# Side-chain changes in a minibinder against a RelE/ParE family toxin

The target's only tryptophan lies on a strand at the site examined here, near a helix rich in acidic residues. The target is a bacterial RelE/ParE family toxin from a type II toxin-antitoxin system, and the binder is a helical minibinder of 84 residues.

Target sequence: MEFIEFSHFAKNLSLLGDDDEYLDLQLHLMERPESGAVIPGSGGLRKLRWAGSGRGKRGGLRLIYYYVTAEGQILLLHLYAKNEMEDLDSQMTRQLKQLVTEHLV

Starting binder: MLSFEEILDLMESVFSQFKGKDVEEAFRRLSKSEKRQIVEALIQFANFKRKKRRLFSPEERRELDEMYERVTRLMREVRKALRQ

All structures and binding effects were computed, and experiments would be needed to confirm them. Each candidate was compared with the baseline, the best design up to that point. The starting binder had no reliably modelled position on the target.

## L82K

L82K was expected to weaken binding. It replaced a hydrophobic side chain on binder helix 4 with a charged one. Neither version docked reliably, so contacts could not explain the result.

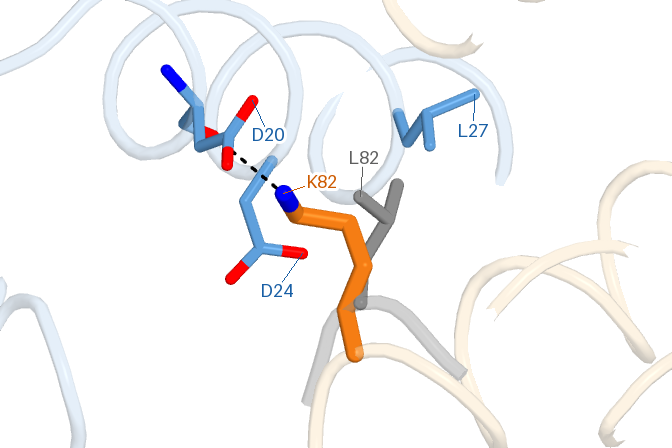
L82K near target D20, D24 and L27, with the old binder overlaid on the new pose (old side chain gray, new orange, target residues blue). Each close-up shows one of several predicted models, with close polar atoms joined by dashes; a bond that most other predictions lack is treated as absent in the text.

## R79M

With R79M, predicted affinity fell. The change removed a positive charge from helix 4, but again neither binder had a dependable pose to interpret.

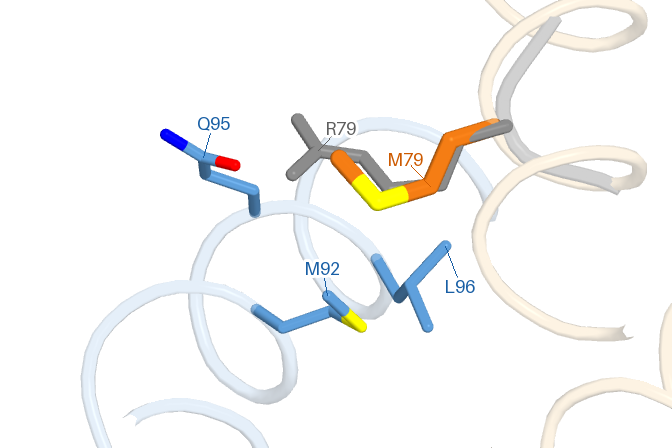
R79M near target M92, Q95 and L96, with the old binder overlaid on the new pose.

## K51R

K51R was flagged as probably tighter than the baseline and was kept. The binder now docked in a defined position, although R51, on helix 3, made no lasting contact that would explain the gain.

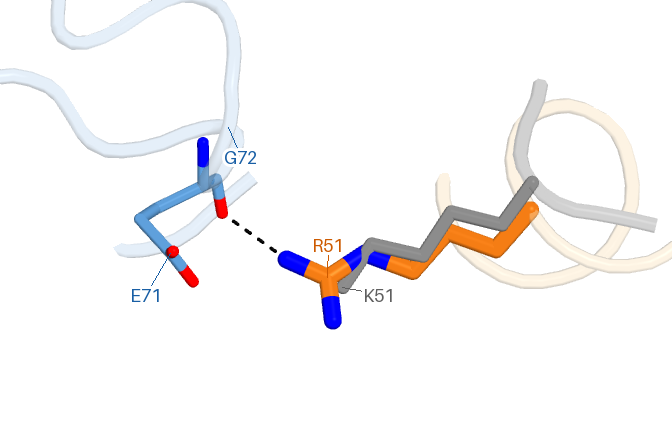
K51R near target E71 and G72.

## R28E+R79D+R83Y

In the R28E+R79D+R83Y variant, the modelled hold on the target was far weaker, with no reliable pose. In the baseline, binder R79 formed salt bridges with target D24 and E31 and lay against L27 and H28. Binder R83 paired with target D24 and touched S53, while binder R28 had no steady partner. Removing both helix 4 arginines and adding an aspartate plausibly clashed with this acidic surface.

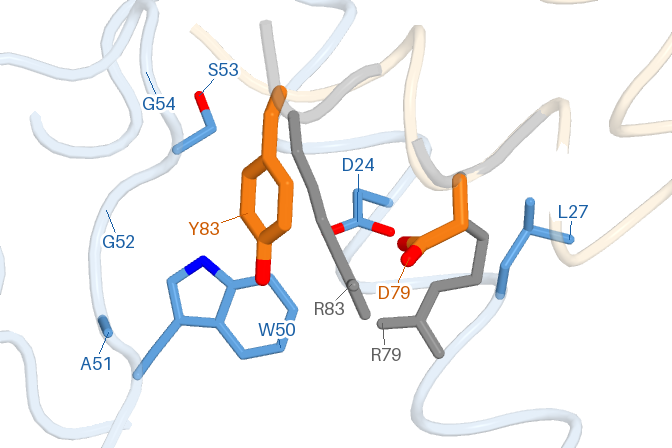
R79D and R83Y overlaid on the earlier pose, near target D24, L27 and W50.

## L42A+R51K+R83E

For L42A+R51K+R83E, the prediction was much poorer binding. The candidate shortened binder L42, which grazed target M30, undid the earlier gain at 51, and reversed the charge facing target D24. Any of these could have contributed to the loss of a defined pose.

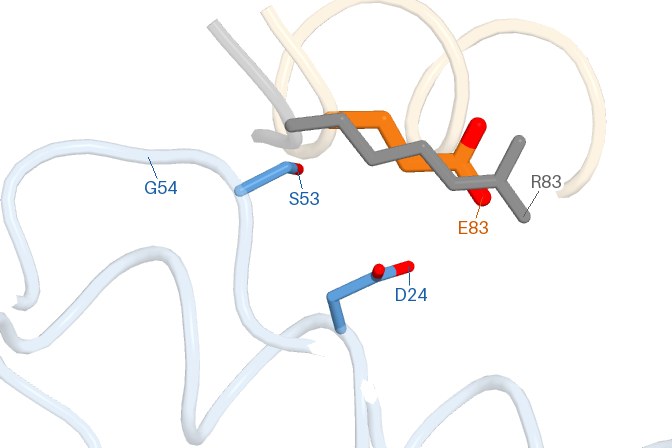
R83E near target D24, S53 and G54.

## R79S

R79S would probably compromise binding. Docking became uncertain, presumably because serine could neither pair with target D24 and E31 nor cover L27 and H28 as arginine had.

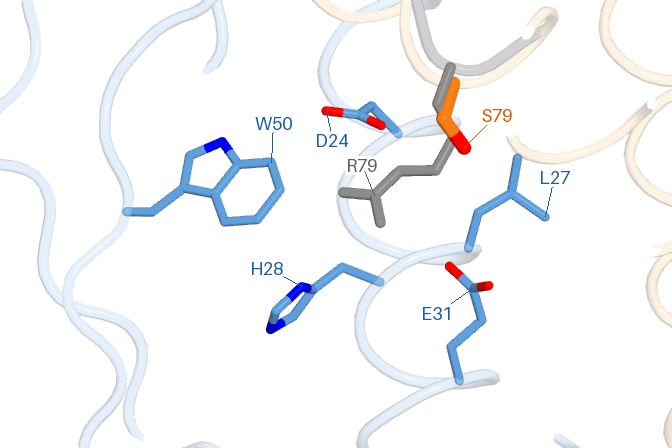
R79S overlaid on the earlier pose, near target D24, L27, H28 and E31.

## R83W

R83W was expected to weaken binding greatly. No dependable pose remained, which suggested that aromatic bulk on helix 4 could not replace the salt bridge to target D24.

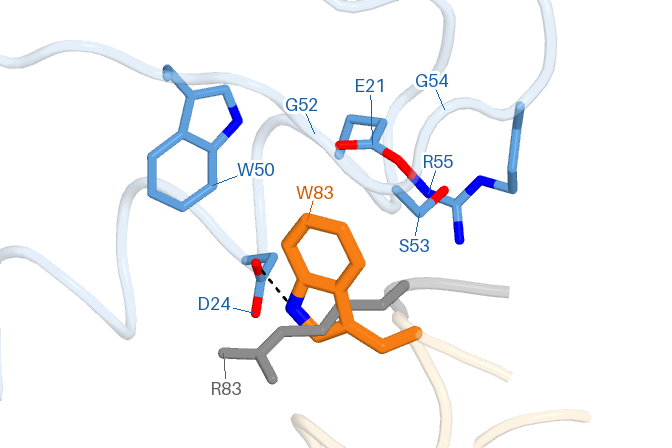
R83W near target D24, W50 and S53.

## K35Y

With K35Y, computed affinity dropped. The helix 3 lysine had rested against target D20 and formed a salt bridge with it. Neutral tyrosine could not supply that charge pairing, a likely reason the pose became uncertain.

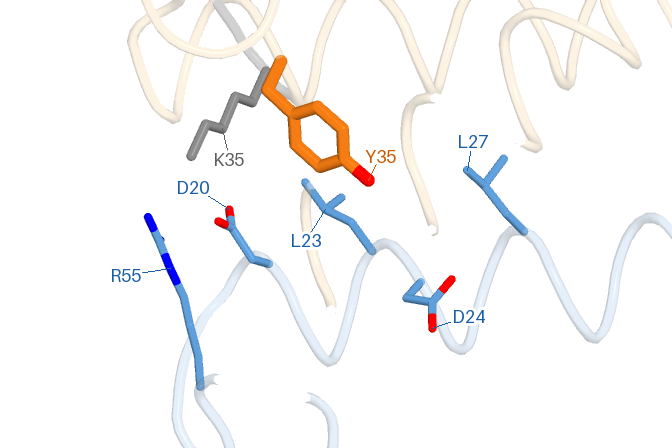
K35Y overlaid on the earlier pose, near target D20, L23 and D24.

## L42K

L42K was flagged as probably far looser than the baseline, and its docking was unresolved. The leucine had only brushed target M30, so lost contact explained little. A charge here may have disturbed the binder's own packing or suited the nonpolar target surface poorly.

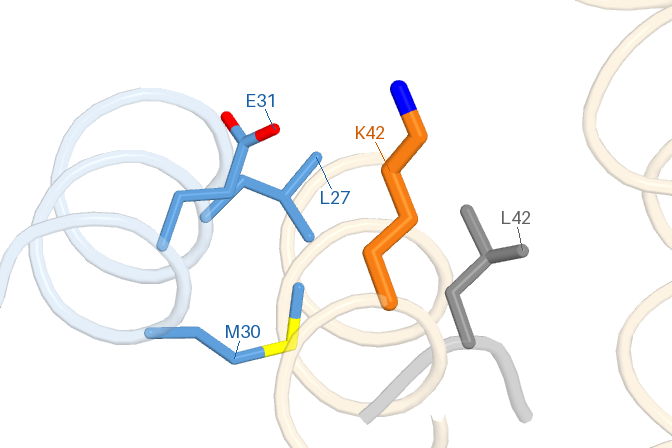
L42K overlaid on the earlier pose, near target L27, M30 and E31.

## N47L+R51Q

In the N47L+R51Q variant, the predicted hold was stronger, and it became the baseline. Binder L47 still lay against target M1 but lacked the asparagine's hydrogen bond to its backbone. Binder Q51 lightly touched target T69, A70, E71 and G72. A nonpolar neighbor may have suited the methionine, though neither change was tested alone.

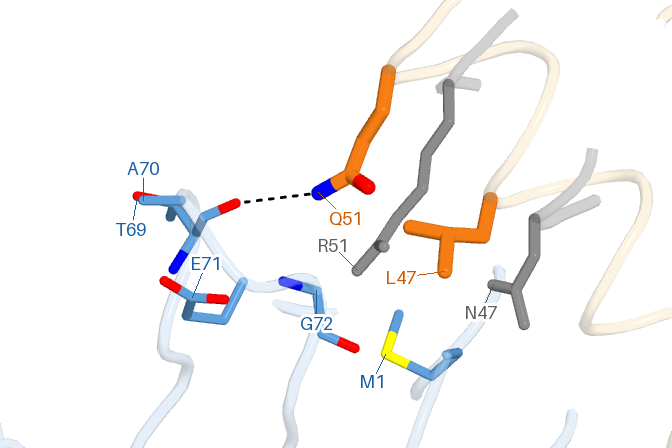
N47L and R51Q near target M1 and T69 to G72.

## R50H

For R50H, modelled binding was about the same, and the baseline stood. The helix 3 arginine had hydrogen-bonded to the backbone of target M30, whereas histidine found no steady partner. That bond apparently mattered little.

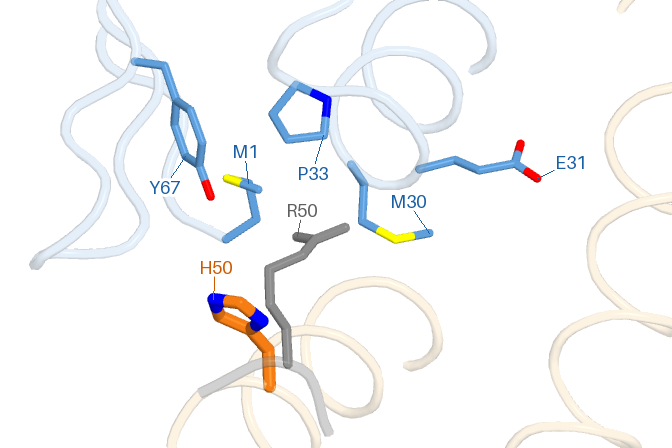
R50H near target M1, M30 and E31.

## L42V+A46N+L82A

L42V+A46N+L82A would probably impair binding severely, and it gave no reliable pose. In the baseline, binder L42 grazed target L27 and binder A46 sat against target M30. Binder L82 contacted target D20, L23 and D24 and made a backbone hydrogen bond with R55. Shrinking two leucines and adding a polar group likely eroded packing, in unknown shares.

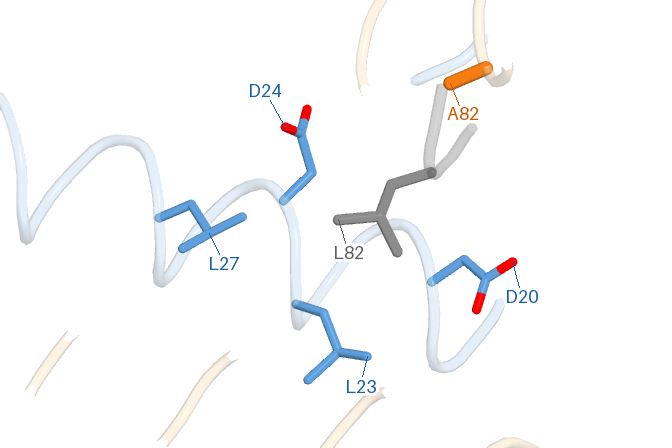
L82A overlaid on the earlier pose, near target D20, L23, D24 and L27.

## I43M+R50H+Q51R

I43M+R50H+Q51R was expected to improve binding greatly and was carried forward. Binder I43 had touched target M1, L27 and M30. The flexible M43 instead reached target F3, Q26 and M30, and its backbone hydrogen-bonded to that of M1.

Binder H50 gave up the arginine's bond to target M30, settled against G72 and bonded to the backbones of T69 and G72. Binder R51 replaced glutamine's light contacts with salt bridges to target E2 and E71 and a bond to the E71 backbone. Elsewhere, binder L47 gained contact with target E2, and binder K32 left target D19. R50H had been neutral alone, so its new contacts probably depended on the accompanying changes.

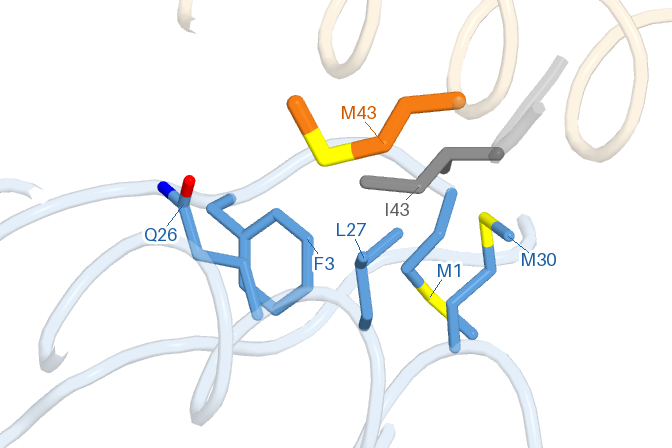
I43M near target M1, F3, Q26, L27 and M30.

## D9E+D22S+A46E

With D9E+D22S+A46E, predicted affinity rose, and all three changes were kept. Binder positions 9 (helix 1) and 22 (a loop) had no steady target contact before or after. The longer E46 retained contact with target M30 and added a hydrogen bond to the M1 backbone, while binder M75 lost contact with target E31. The new bond was a plausible but unproven source of the gain.

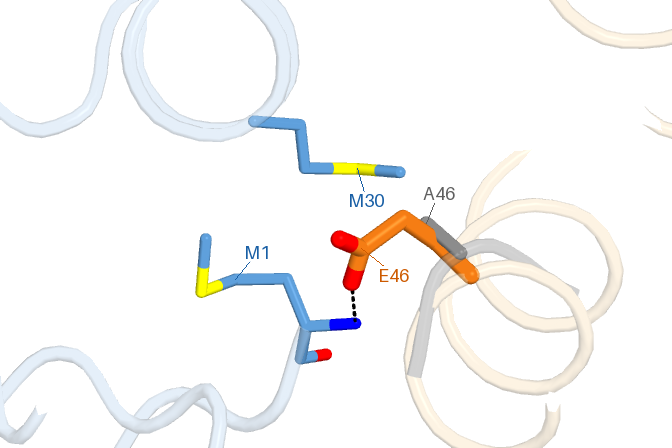
A46E near target M1 and M30.

## T72L

T72L was flagged as probably tighter and became the baseline. Neither side chain at this helix 4 position held a target contact, but binder M75 again lay against target E31. Leucine favors helices more than threonine does and may have helped indirectly.

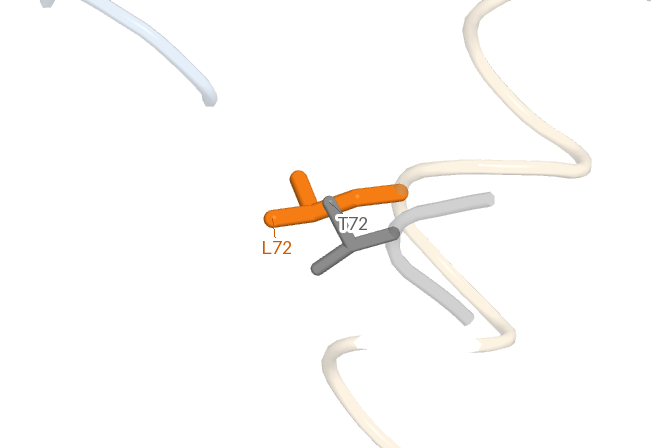
T72L, with no target residue close enough to be drawn.

## M43Q+R79V

In the M43Q+R79V variant, the computed hold was much weaker. Binder Q43 only hydrogen-bonded to target Q26, losing methionine's packing and its backbone bond to target M1. Binder V79 lost the salt bridge to target D24 and the contacts with L27 and H28. Both helices thus gave up contacts, and the penalty could not be apportioned.

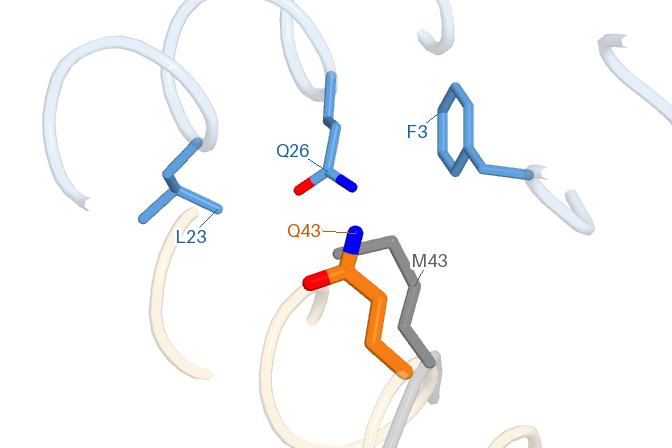
M43Q near target F3, L23 and Q26, with the old binder overlaid on the new pose.

## M43F+H50T+L82H

For M43F+H50T+L82H, the prediction was far poorer binding, without a trustworthy pose. Rigid phenylalanine may have fitted badly among target F3, Q26 and M30, and threonine may have fallen short of the T69 and G72 backbones. Histidine also put a polar ring where leucine had met target L23.

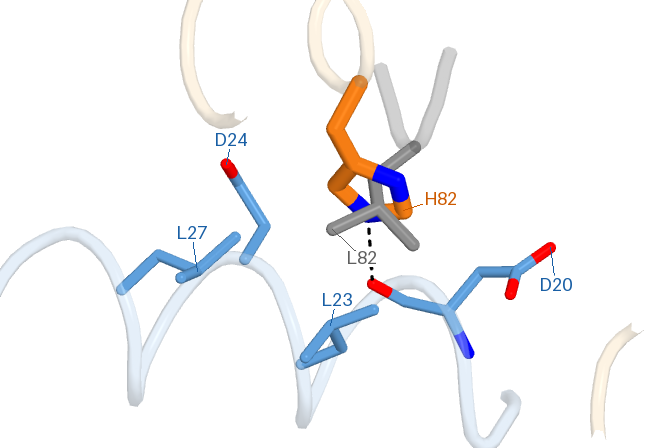
L82H near target D20, L23, D24 and L27.

## R36K

R36K would probably leave binding unaffected, and it was not adopted. Both positively charged side chains only skimmed target L23, consistent with a peripheral helix 3 position.

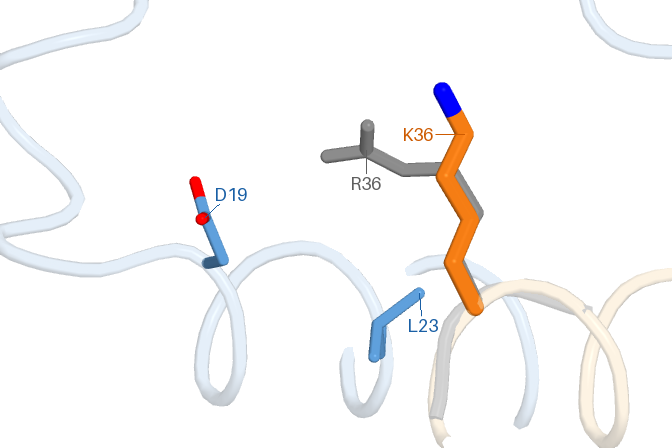
R36K near target D19 and L23.

## E46G+R79Q+L82H

E46G+R79Q+L82H was expected to weaken binding sharply. Binder G46 only grazed target M1, losing the hydrogen bond and the M30 contact. Binder Q79 hydrogen-bonded to target D24 and the D20 backbone but lost the salt bridge and left L27 and H28. Binder H82 kept none of leucine's contacts.

Elsewhere, binder H50 traded target G72 for the A70 backbone, and binder M75 left target M30. New contacts from binder R36 to target Q26 and binder L42 to target M30 apparently could not compensate.

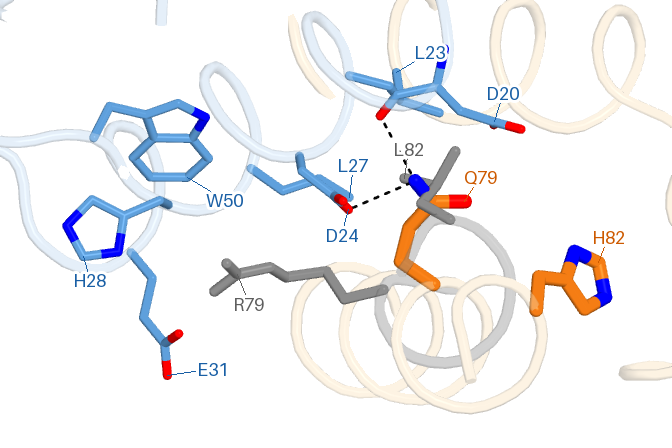
R79Q and L82H near target D20, L23, D24, L27 and H28.

## The resulting design

The best design was the T72L candidate, which had a confidently modelled interface and far better predicted binding than the start. Overall it carried D9E+D22S+I43M+A46E+N47L+R50H+K51R+T72L.

Final binder: MLSFEEILELMESVFSQFKGKSVEEAFRRLSKSEKRQIVEALMQFELFKHRKRRLFSPEERRELDEMYERVLRLMREVRKALRQ

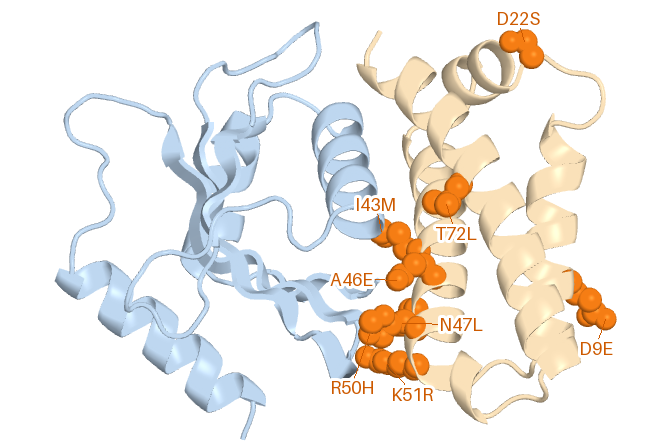
The final complex, with the target pale blue, the binder pale orange and side chains that differ from the start as orange spheres.

## What the predictions favored at this site

The predictions favored positive charges facing the target's acidic residues: binder K35 at target D20, R79 and R83 at D24, and R51 at E2 and E71. Between them, nonpolar binder side chains covered the target helix, with V39 on L23 and L27, M75 on L27 and M30, and L82 on L23 and its acidic neighbors.

Around the target's N-terminus, the favored set was a flexible methionine at binder 43, leucine at 47, and glutamate at 46 bonding to the target M1 backbone. Histidine at binder 50 bonded to the backbones of target T69 and G72. These preferences came from combined changes and were less certain individually.

The predictions argued against removing the positive charge at binder 35, 79 or 83, or placing lysine at 42. Every candidate that replaced L82 or M43 also fared worse, mostly alongside other changes.